# Reshaping a nanobody against a Pseudomonas DUF3077 protein

The target is a DUF3077 domain-containing protein from Pseudomonas, possibly just one domain of it. Its site is largely helical and mixes charged side chains with hydrophobic ones.

Target sequence: MNNHDKAVHMIETEIATIPTTQFPVMAGSVCRMAVFLAHRLDAIVSTERDEYLKRIRALEMTRYVELLKGEAA

Starting nanobody: EVQLVESGGGLVQPGRSLTLSCAASGFTFRAWVMGWYRQAPGKQRELVAAISYLGTKYADSVKGRFTISRDNAKNSIYLQMNSLRPEDTALYYCARLLDLNVDIALDYWGQGTQVTVSS

Predicted complex (target, then binder):
């Protein structure tokens, strides 16, 4: 498996934890670290990095709001 | 800027097959989960199938009959629909998703492609 495939697999595996986590800010930070490291190692290009960051931000916010609604209810 | 264009729908008899296609543009396709939704008249839009780098997900009503696939080189996803039933009649939409387990289509829907299954 080439370095791009390894990076994408790692990034996607971490992203998959966000929808069910009790700690969305921490999960989002782990995901962002994986993305930035992959980019620094040249395993993904900057357009991929930027799209992953957009996706992570939306997932983190969606989960954060879900937990707030559950607490407020 | 982001466009999703569905095609391949039609009128077919029960038991027959169709393949739907969705061509995407305006974003980095490989970095996103993609999916198919459908909406029958008077019903809510429902997720039919989704595909990510890690795997696929299907609605229970279509498991074993429908197969989602993707071609990152063509920025496209496909839905192979076998053993079609009248209850599969709906307007089918392509969508960009955040994750396989988040049943919220983000922002972008095409006009859809109509699938009608009747005798």
């Amino acid at each position: 498996m080439n370095n791009h495939d390894k990076a994408v697999h790692m990034i996607e595996t971490e992203i998959a934890t966000i929808p069910t986590t009790q700690f969305p800010v921490m999960a989002g930070s782990v995901c962002r670290m994986a993305v930035f490291l992959a980019h620094r190692l040249d395993a993904i290009v900057s357009t991929e990095r930027d799209e992953y960051l957009k996706r992570i931000r939306a997932l983190e916010m969606t989960r954060y709001v879900e937990l707030l609604k559950g607490e407020a209810a | 800027e982001v466009q999703l264009v569905e095609s391949g729908g039609g009128l077919v008899q029960p038991g027959r097959s169709l393949t739907l296609s969705c061509a995407a543009s305006g974003f980095t396709f490989r970095a996103w989960v993609m999916g198919w939704y459908r909406q029958a008249p008077g019903k809510q839009r429902e997720l039919v199938a989704a595909i990510s780098y890690l795997g696929t997900k299907y609605a229970d009503s279509v498991k074993g009959r429908f197969t989602i696939s993707r071609d990152n080189a063509k920025n496209s996803i496909y839905l192979q629909m076998n053993s079609l039933r009248p209850e599969d009649t709906a307007l089918y939409y392509c969508a960009r998703l955040l994750d396989l387990n988040v049943d919220i289509a983000l922002d972008y829907w095409g006009q859809g492609t109509q699938v009608t299954v009747s005798s």

Residues are numbered sequentially along each chain, not by an antibody scheme. At the start, the binder's CDR1 meets target Glu48, Glu51, Tyr52, Lys54 and Arg55. CDR2 lies against target Asp5, Val8, His9 and Glu12, while CDR3 reaches target Pro19, Arg55, Ala58 and Leu59.

Structures and binding changes alike come from a model's predictions for each variant, not from measurement. Each trial edits the best binder so far, called the reference, and is compared with it.

## CDR3 and the edge of CDR1

Trial 1 makes Phe27Arg/Asp99Asn, and computed binding goes down. Binder position 27 only grazes the target with either side chain. Asn99 trades contact with target Pro19 for a hydrogen bond to target Arg55, while binder Thr28 loses its backbone hydrogen bond to target Glu51 and CDR1 sheds some packing. A disturbed CDR1 may be the cost, though either edit could be responsible.

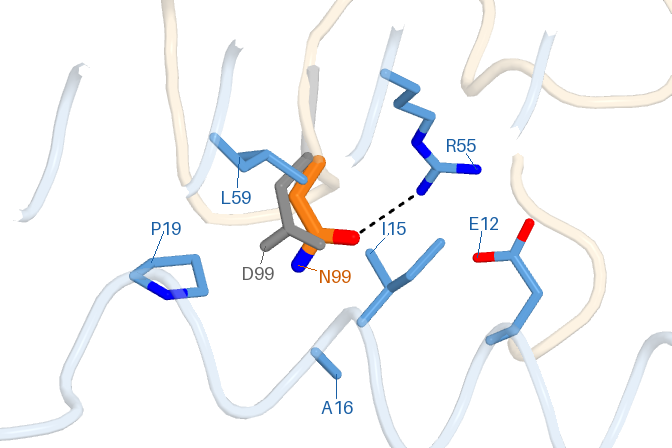
Asp99Asn, with the old side chain gray, the new one orange and target residues, including Pro19 and Arg55, blue. The close-ups each come from a single predicted structure, whose polar contacts are dashed; the discussion ignores those that don't recur across predictions.

Trial 2, Asn101Gly/Leu106Ala, is favored by the calculation and becomes the reference. Neither CDR3 position holds a steady target contact before or after. Elsewhere, binder Ala31 gains packing with target Glu51, binder Tyr53 shifts from target Glu12 toward Asp5, and binder Asp99 leaves target Pro19. Smaller side chains may let the loop settle differently, but no direct contact explains the gain.

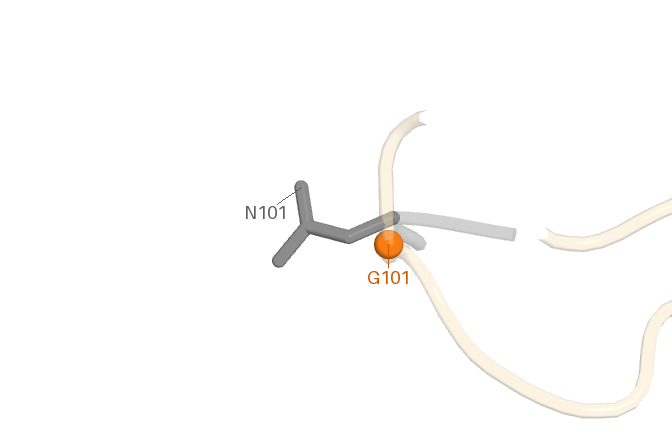
Asn101Gly, with no target residue near enough to draw.

## CDR1 and CDR2 along the helices

Trial 3, Tyr53His/Leu54Phe, is expected to reduce affinity. The binder's tyrosine packs against target Asp5 and hydrogen-bonds to it; the shorter histidine gives this up, bonding to target His9 and touching Glu12. Phe54 adds target Thr13 to the leucine's contacts. Losing Asp5 may outweigh these gains, but the pair does not separate the two effects.

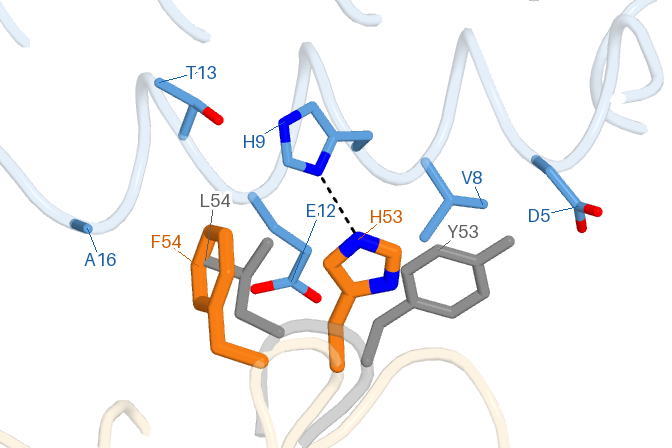
Tyr53His/Leu54Phe beside target Asp5, Val8, His9, Glu12 and Thr13.

With Arg30Lys/Ala31Val in trial 4, computed binding goes up, and both edits are kept. Lys30 preserves the salt bridge to target Glu48. Val31 retains the alanine's backbone hydrogen bond to target Arg55 and extends its packing from target Glu51 and Tyr52 to Glu48. The branched side chain plausibly fills this space better, although the lysine may contribute and several neighboring contacts also change.

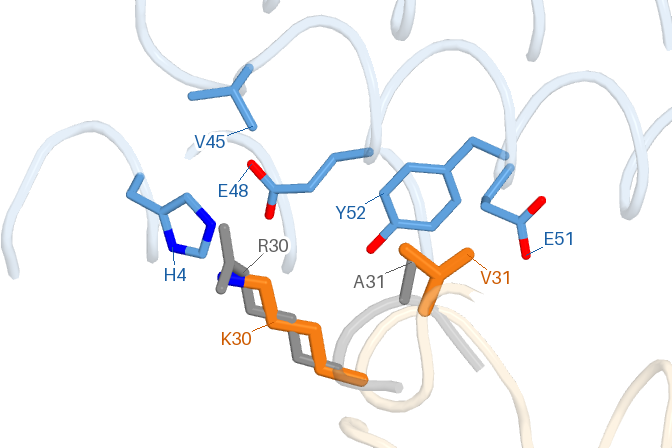
Arg30Lys/Ala31Val near target Glu48, Glu51 and Tyr52.

Trial 5 tries Trp32Phe, which the calculation strongly disfavors. The binder's tryptophan hydrogen-bonds to target Glu51 and lies against the long side chains of target Lys54 and Arg55. With phenylalanine, the nanobody cannot be placed reliably. The smaller ring has no hydrogen-bond donor, suggesting that aromatic character alone is insufficient here.

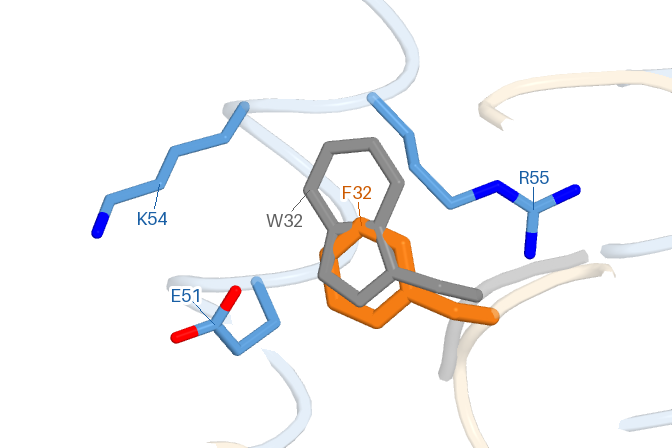
Trp32Phe with target Glu51, Lys54 and Arg55.

Trial 6 makes Leu54Phe alone, and it is expected to enhance affinity. Where the leucine touches target Glu12, the broader ring covers Thr13 too, a likely source of the benefit. Binder Tyr53 meanwhile exchanges a hydrogen bond to the backbone of target Asp5 for one to His9. Phe54 joins the reference. This points toward histidine as the liability in trial 3, though the background has since changed.

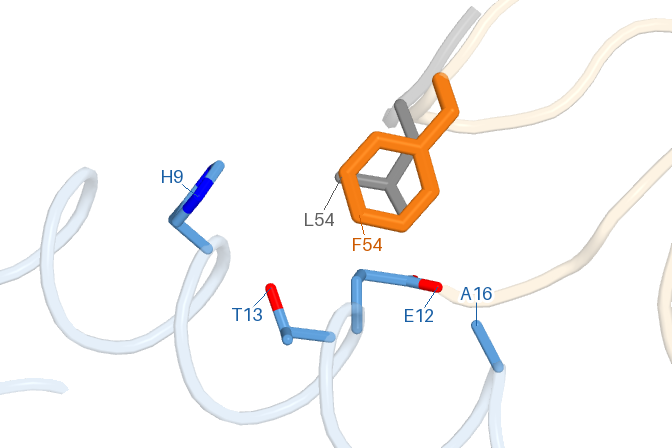
Leu54Phe against target His9, Glu12, Thr13 and Ala16.

## Around target Glu51 and Arg55

In trial 7, Phe27Tyr/Leu98Ile lowers computed binding. Binder position 27 still only brushes target Glu51. Ile98, like leucine, packs against target Ala58 and Leu59 and keeps the backbone hydrogen bond to Arg55. The contacts leave this decline unexplained.

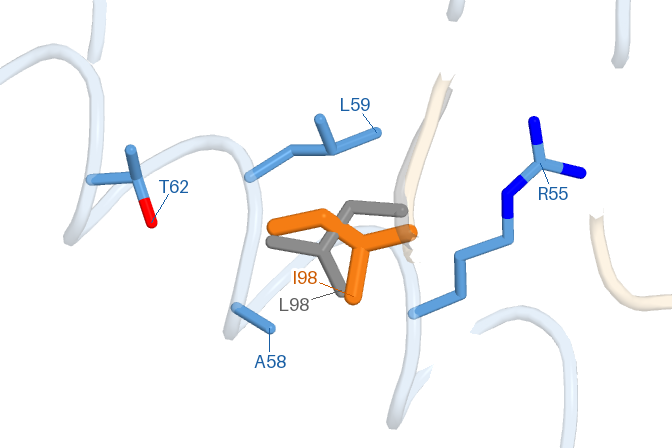
Leu98Ile beside target Arg55, Ala58, Leu59 and Thr62.

Trial 8 introduces Trp32Asp/Leu98Trp, and computed binding falls steeply. No dependable bound arrangement emerges. Aspartate removes the binder's indole ring and would put a negative charge near target Glu51, while tryptophan at 98 may crowd target Ala58 and Leu59. Given trial 5, losing Trp32 could be enough by itself.

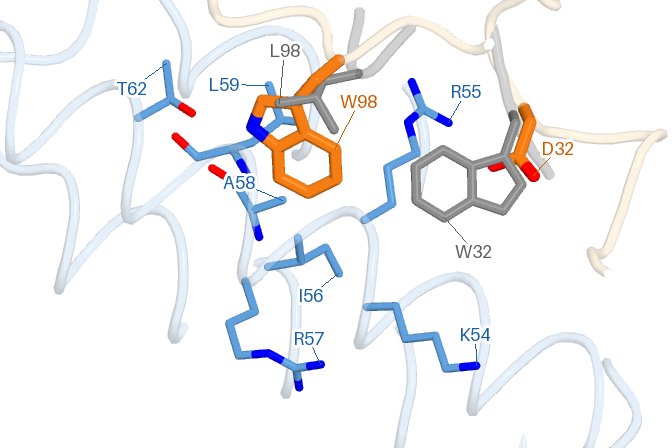
Trp32Asp/Leu98Trp laid onto the reference pose, near target Lys54, Arg55, Ala58 and Leu59.

Val31Asn/Asp99Phe, in trial 9, is expected to reduce affinity greatly. In the current reference, binder Asp99 forms a salt bridge with target Arg55; phenylalanine gives that up while packing against target Ala58, Leu59 and Thr62. Asn31 hydrogen-bonds to target Glu48, but binder Lys30 loses its salt bridge there. Binder Arg96 also approaches the like-charged target Lys54. The new contacts apparently cannot repay the poorer charge pairing.

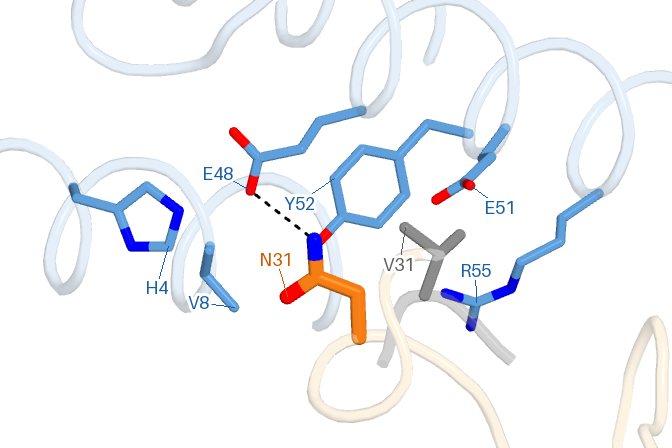
Val31Asn among target Glu48, Glu51, Tyr52 and Arg55.

Trial 10, Thr28Ile/Tyr53Phe, leaves computed binding about the same, so the reference stands. Ile28 keeps the backbone hydrogen bond to target Glu51 and adds contact with Thr47. Phe53 cannot hydrogen-bond to target His9 but still rests against Val8, His9 and Glu12. The ring may matter more than its hydroxyl, unless the edits offset each other.

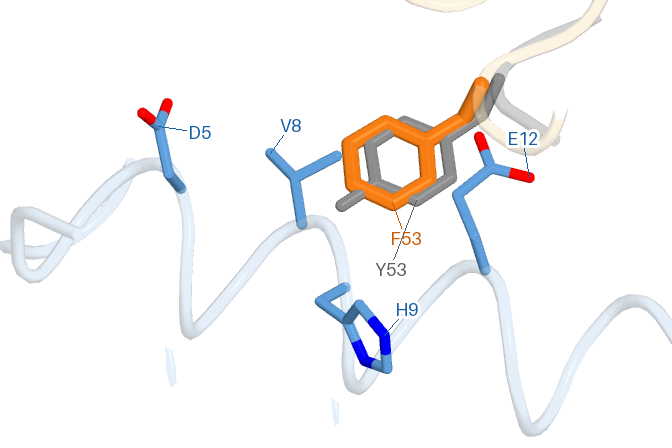
Tyr53Phe with target Asp5, Val8, His9 and Glu12.

Trial 11 brings Thr28Asn/Leu98Val, heavily disfavored by the calculation. Asn28 preserves the threonine's contacts with target Glu51. Val98 still touches target Ala58 and Leu59, but its backbone hydrogen bond to target Arg55 disappears, as does the salt bridge from binder Asp99. A shorter, beta-branched residue may shift CDR3 enough to loosen its hold on that arginine.

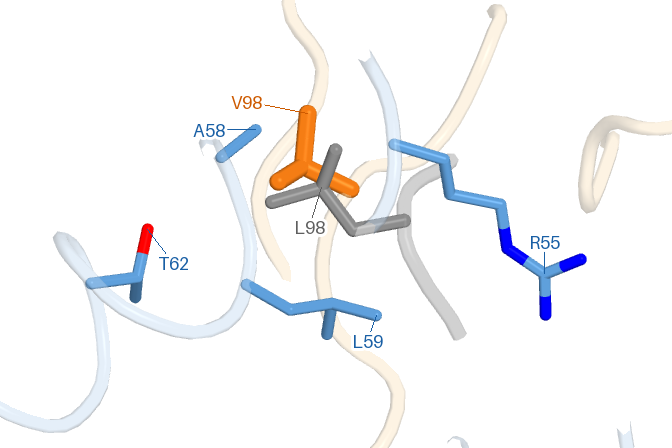
Leu98Val near target Arg55, Ala58 and Leu59.

In trial 12, Trp32Asn sends computed binding sharply down. The model finds no trustworthy placement for the binder. Asparagine could in principle donate a hydrogen bond to target Glu51, but it probably lacks the reach and flat surface that tryptophan offers target Lys54 and Arg55.

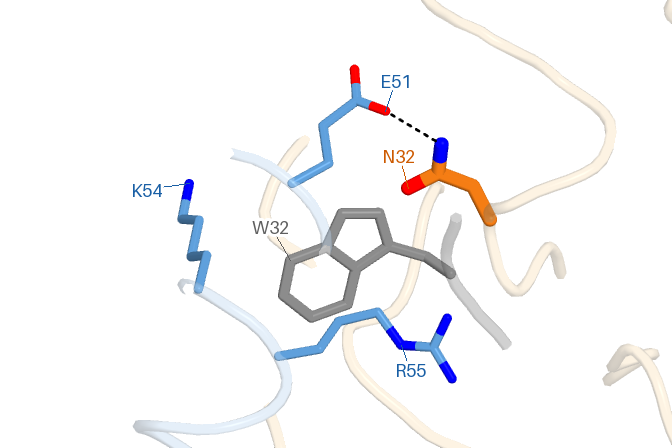
Trp32Asn beside target Glu51, Lys54 and Arg55.

For Trp32Glu/Tyr53Asn in trial 13, a large loss of affinity is expected. The binding geometry is again uncertain. Both binder rings are gone, one from target Lys54 and Arg55, the other from target Val8, His9 and Glu12. Glutamate might seem suited to the basic pair, but it would also sit near the acidic target Glu51.

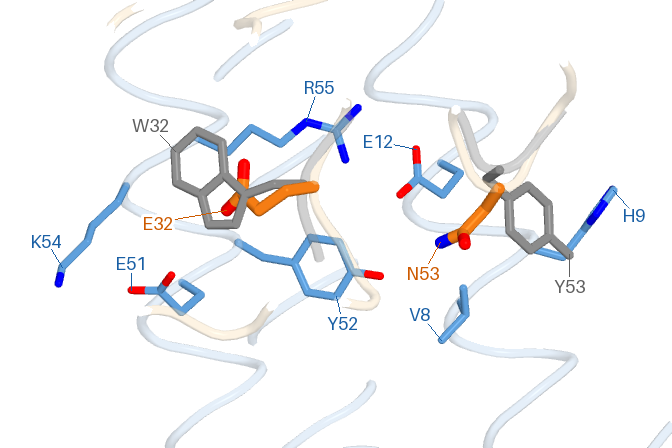
Trp32Glu/Tyr53Asn overlaid on the reference pose, with target Val8, His9, Glu12, Glu51, Lys54 and Arg55.

## Outer CDR3 and the helix-facing loops

Trial 14, Asp103Pro/Ala105Gly, raises computed binding and is carried forward. Neither position engages the target steadily in either form, yet binder Thr28 gains a further hydrogen bond to target Glu51. Proline restricts the backbone and glycine permits unusual turns, so a change in CDR3 shape is a possible, indirect cause.

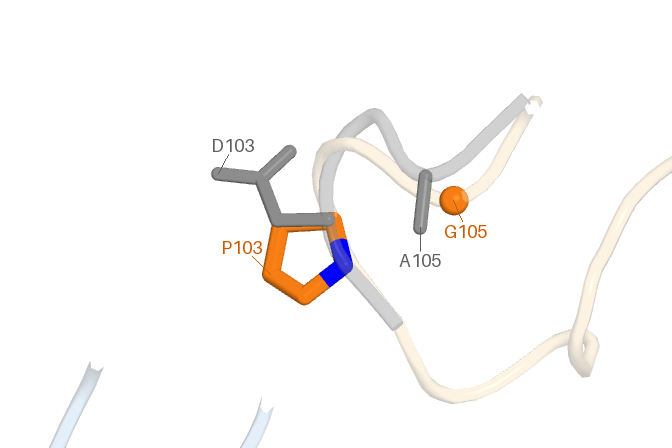
Asp103Pro/Ala105Gly, with no target residue within drawing range.

Trial 15 combines Val31Asn/Trp32Asp and is strongly disfavored by the calculation. The edits replace the CDR1 side chains that pack across target Glu51, Tyr52, Lys54 and Arg55 with small polar ones. As with the other replacements of binder Trp32, the predicted complex is too uncertain to read new contacts from.

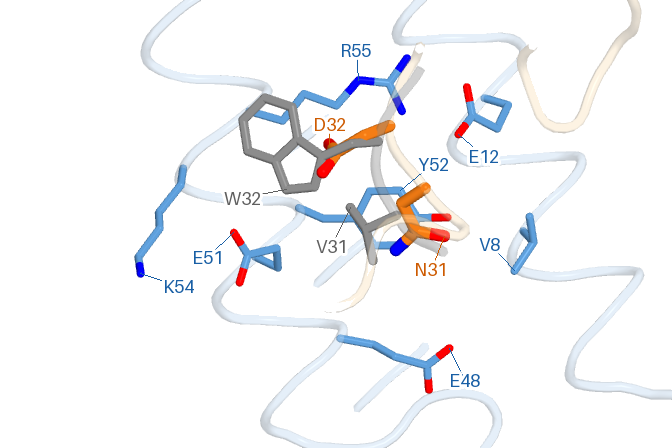
Val31Asn/Trp32Asp placed on the reference pose, near target Glu48, Glu51, Tyr52, Lys54 and Arg55.

With Phe54Arg/Gly101Phe in trial 16, computed binding goes down. Arg54 touches target Glu12 without forming a salt bridge and gives up Thr13, while Phe101 finds no lasting partner. Binder Thr28 and Trp32 also lose some contact with target Glu51. New packing between binder Ile104 and target Thr62 does not appear to compensate.

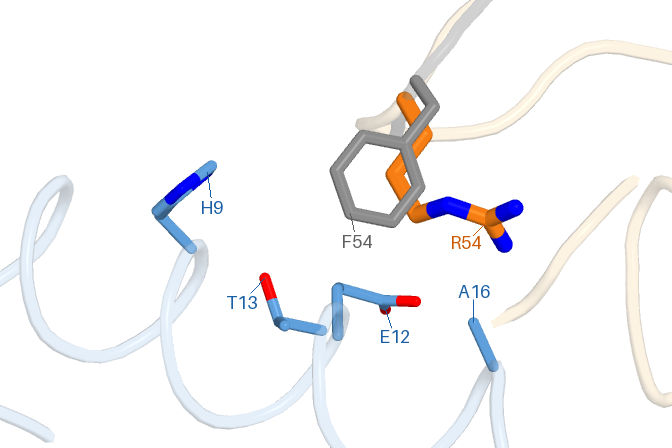
Phe54Arg beside target His9, Glu12, Thr13 and Ala16.

Trial 17, Lys30Arg/Tyr53His, is expected to leave affinity roughly unchanged and is not adopted. Arg30 keeps the salt bridge to target Glu48, and His53 reproduces the tyrosine's packing and its hydrogen bond to target His9. Binder Thr28 loses its hydrogen bonds to target Glu51, and binder Phe54 trades target Thr13 for His9. Unlike in trial 3, the tyrosine has no bond to target Asp5 to lose, which may explain the tolerance.

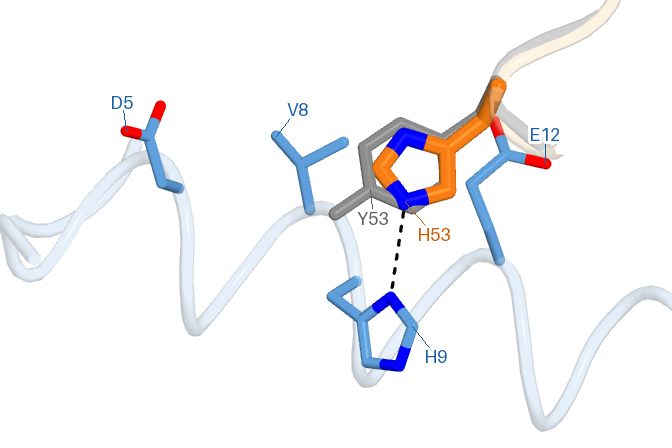
Tyr53His near target Asp5, Val8, His9 and Glu12.

## The whole interface

The best design is the reference from trial 14, carrying Arg30Lys/Ala31Val/Leu54Phe/Asn101Gly/Asp103Pro/Ala105Gly/Leu106Ala. Its modelled interface is confident, and its predicted binding is far better than that of the starting nanobody.

Final sequence: EVQLVESGGGLVQPGRSLTLSCAASGFTFKVWVMGWYRQAPGKQRELVAAISYFGTKYADSVKGRFTISRDNAKNSIYLQMNSLRPEDTALYYCARLLDLGVPIGADYWGQGTQVTVSS

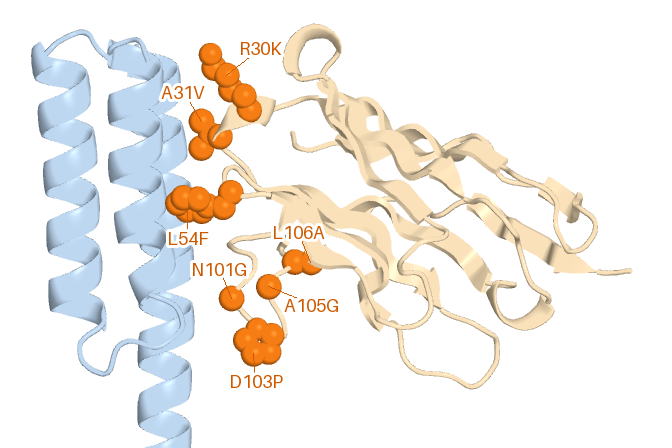
The final complex, with the target pale blue, the binder pale orange and side chains that differ from the start as orange spheres.

The predictions favor a binder anchored on target Glu51 and Arg55. Tryptophan at binder position 32 is the clearest preference, supplying both a hydrogen-bond donor and a broad packing surface. Around it, they favor a positive residue at 30 for target Glu48, a compact hydrophobic one at 31, and Leu98 and Asp99 holding target Arg55 through a backbone hydrogen bond and a salt bridge.

Against target Val8, His9, Glu12 and Thr13, the calculation favors rings at binder positions 53 and 54, with some latitude at 53 and phenylalanine at 54. In outer CDR3 it favors glycine, alanine and proline, although these are only tested in pairs. The changes it counsels against are replacing Trp32, trading salt bridges for extra packing and, on the evidence of paired edits, putting a beta-branched residue at 98 or replacing Phe27.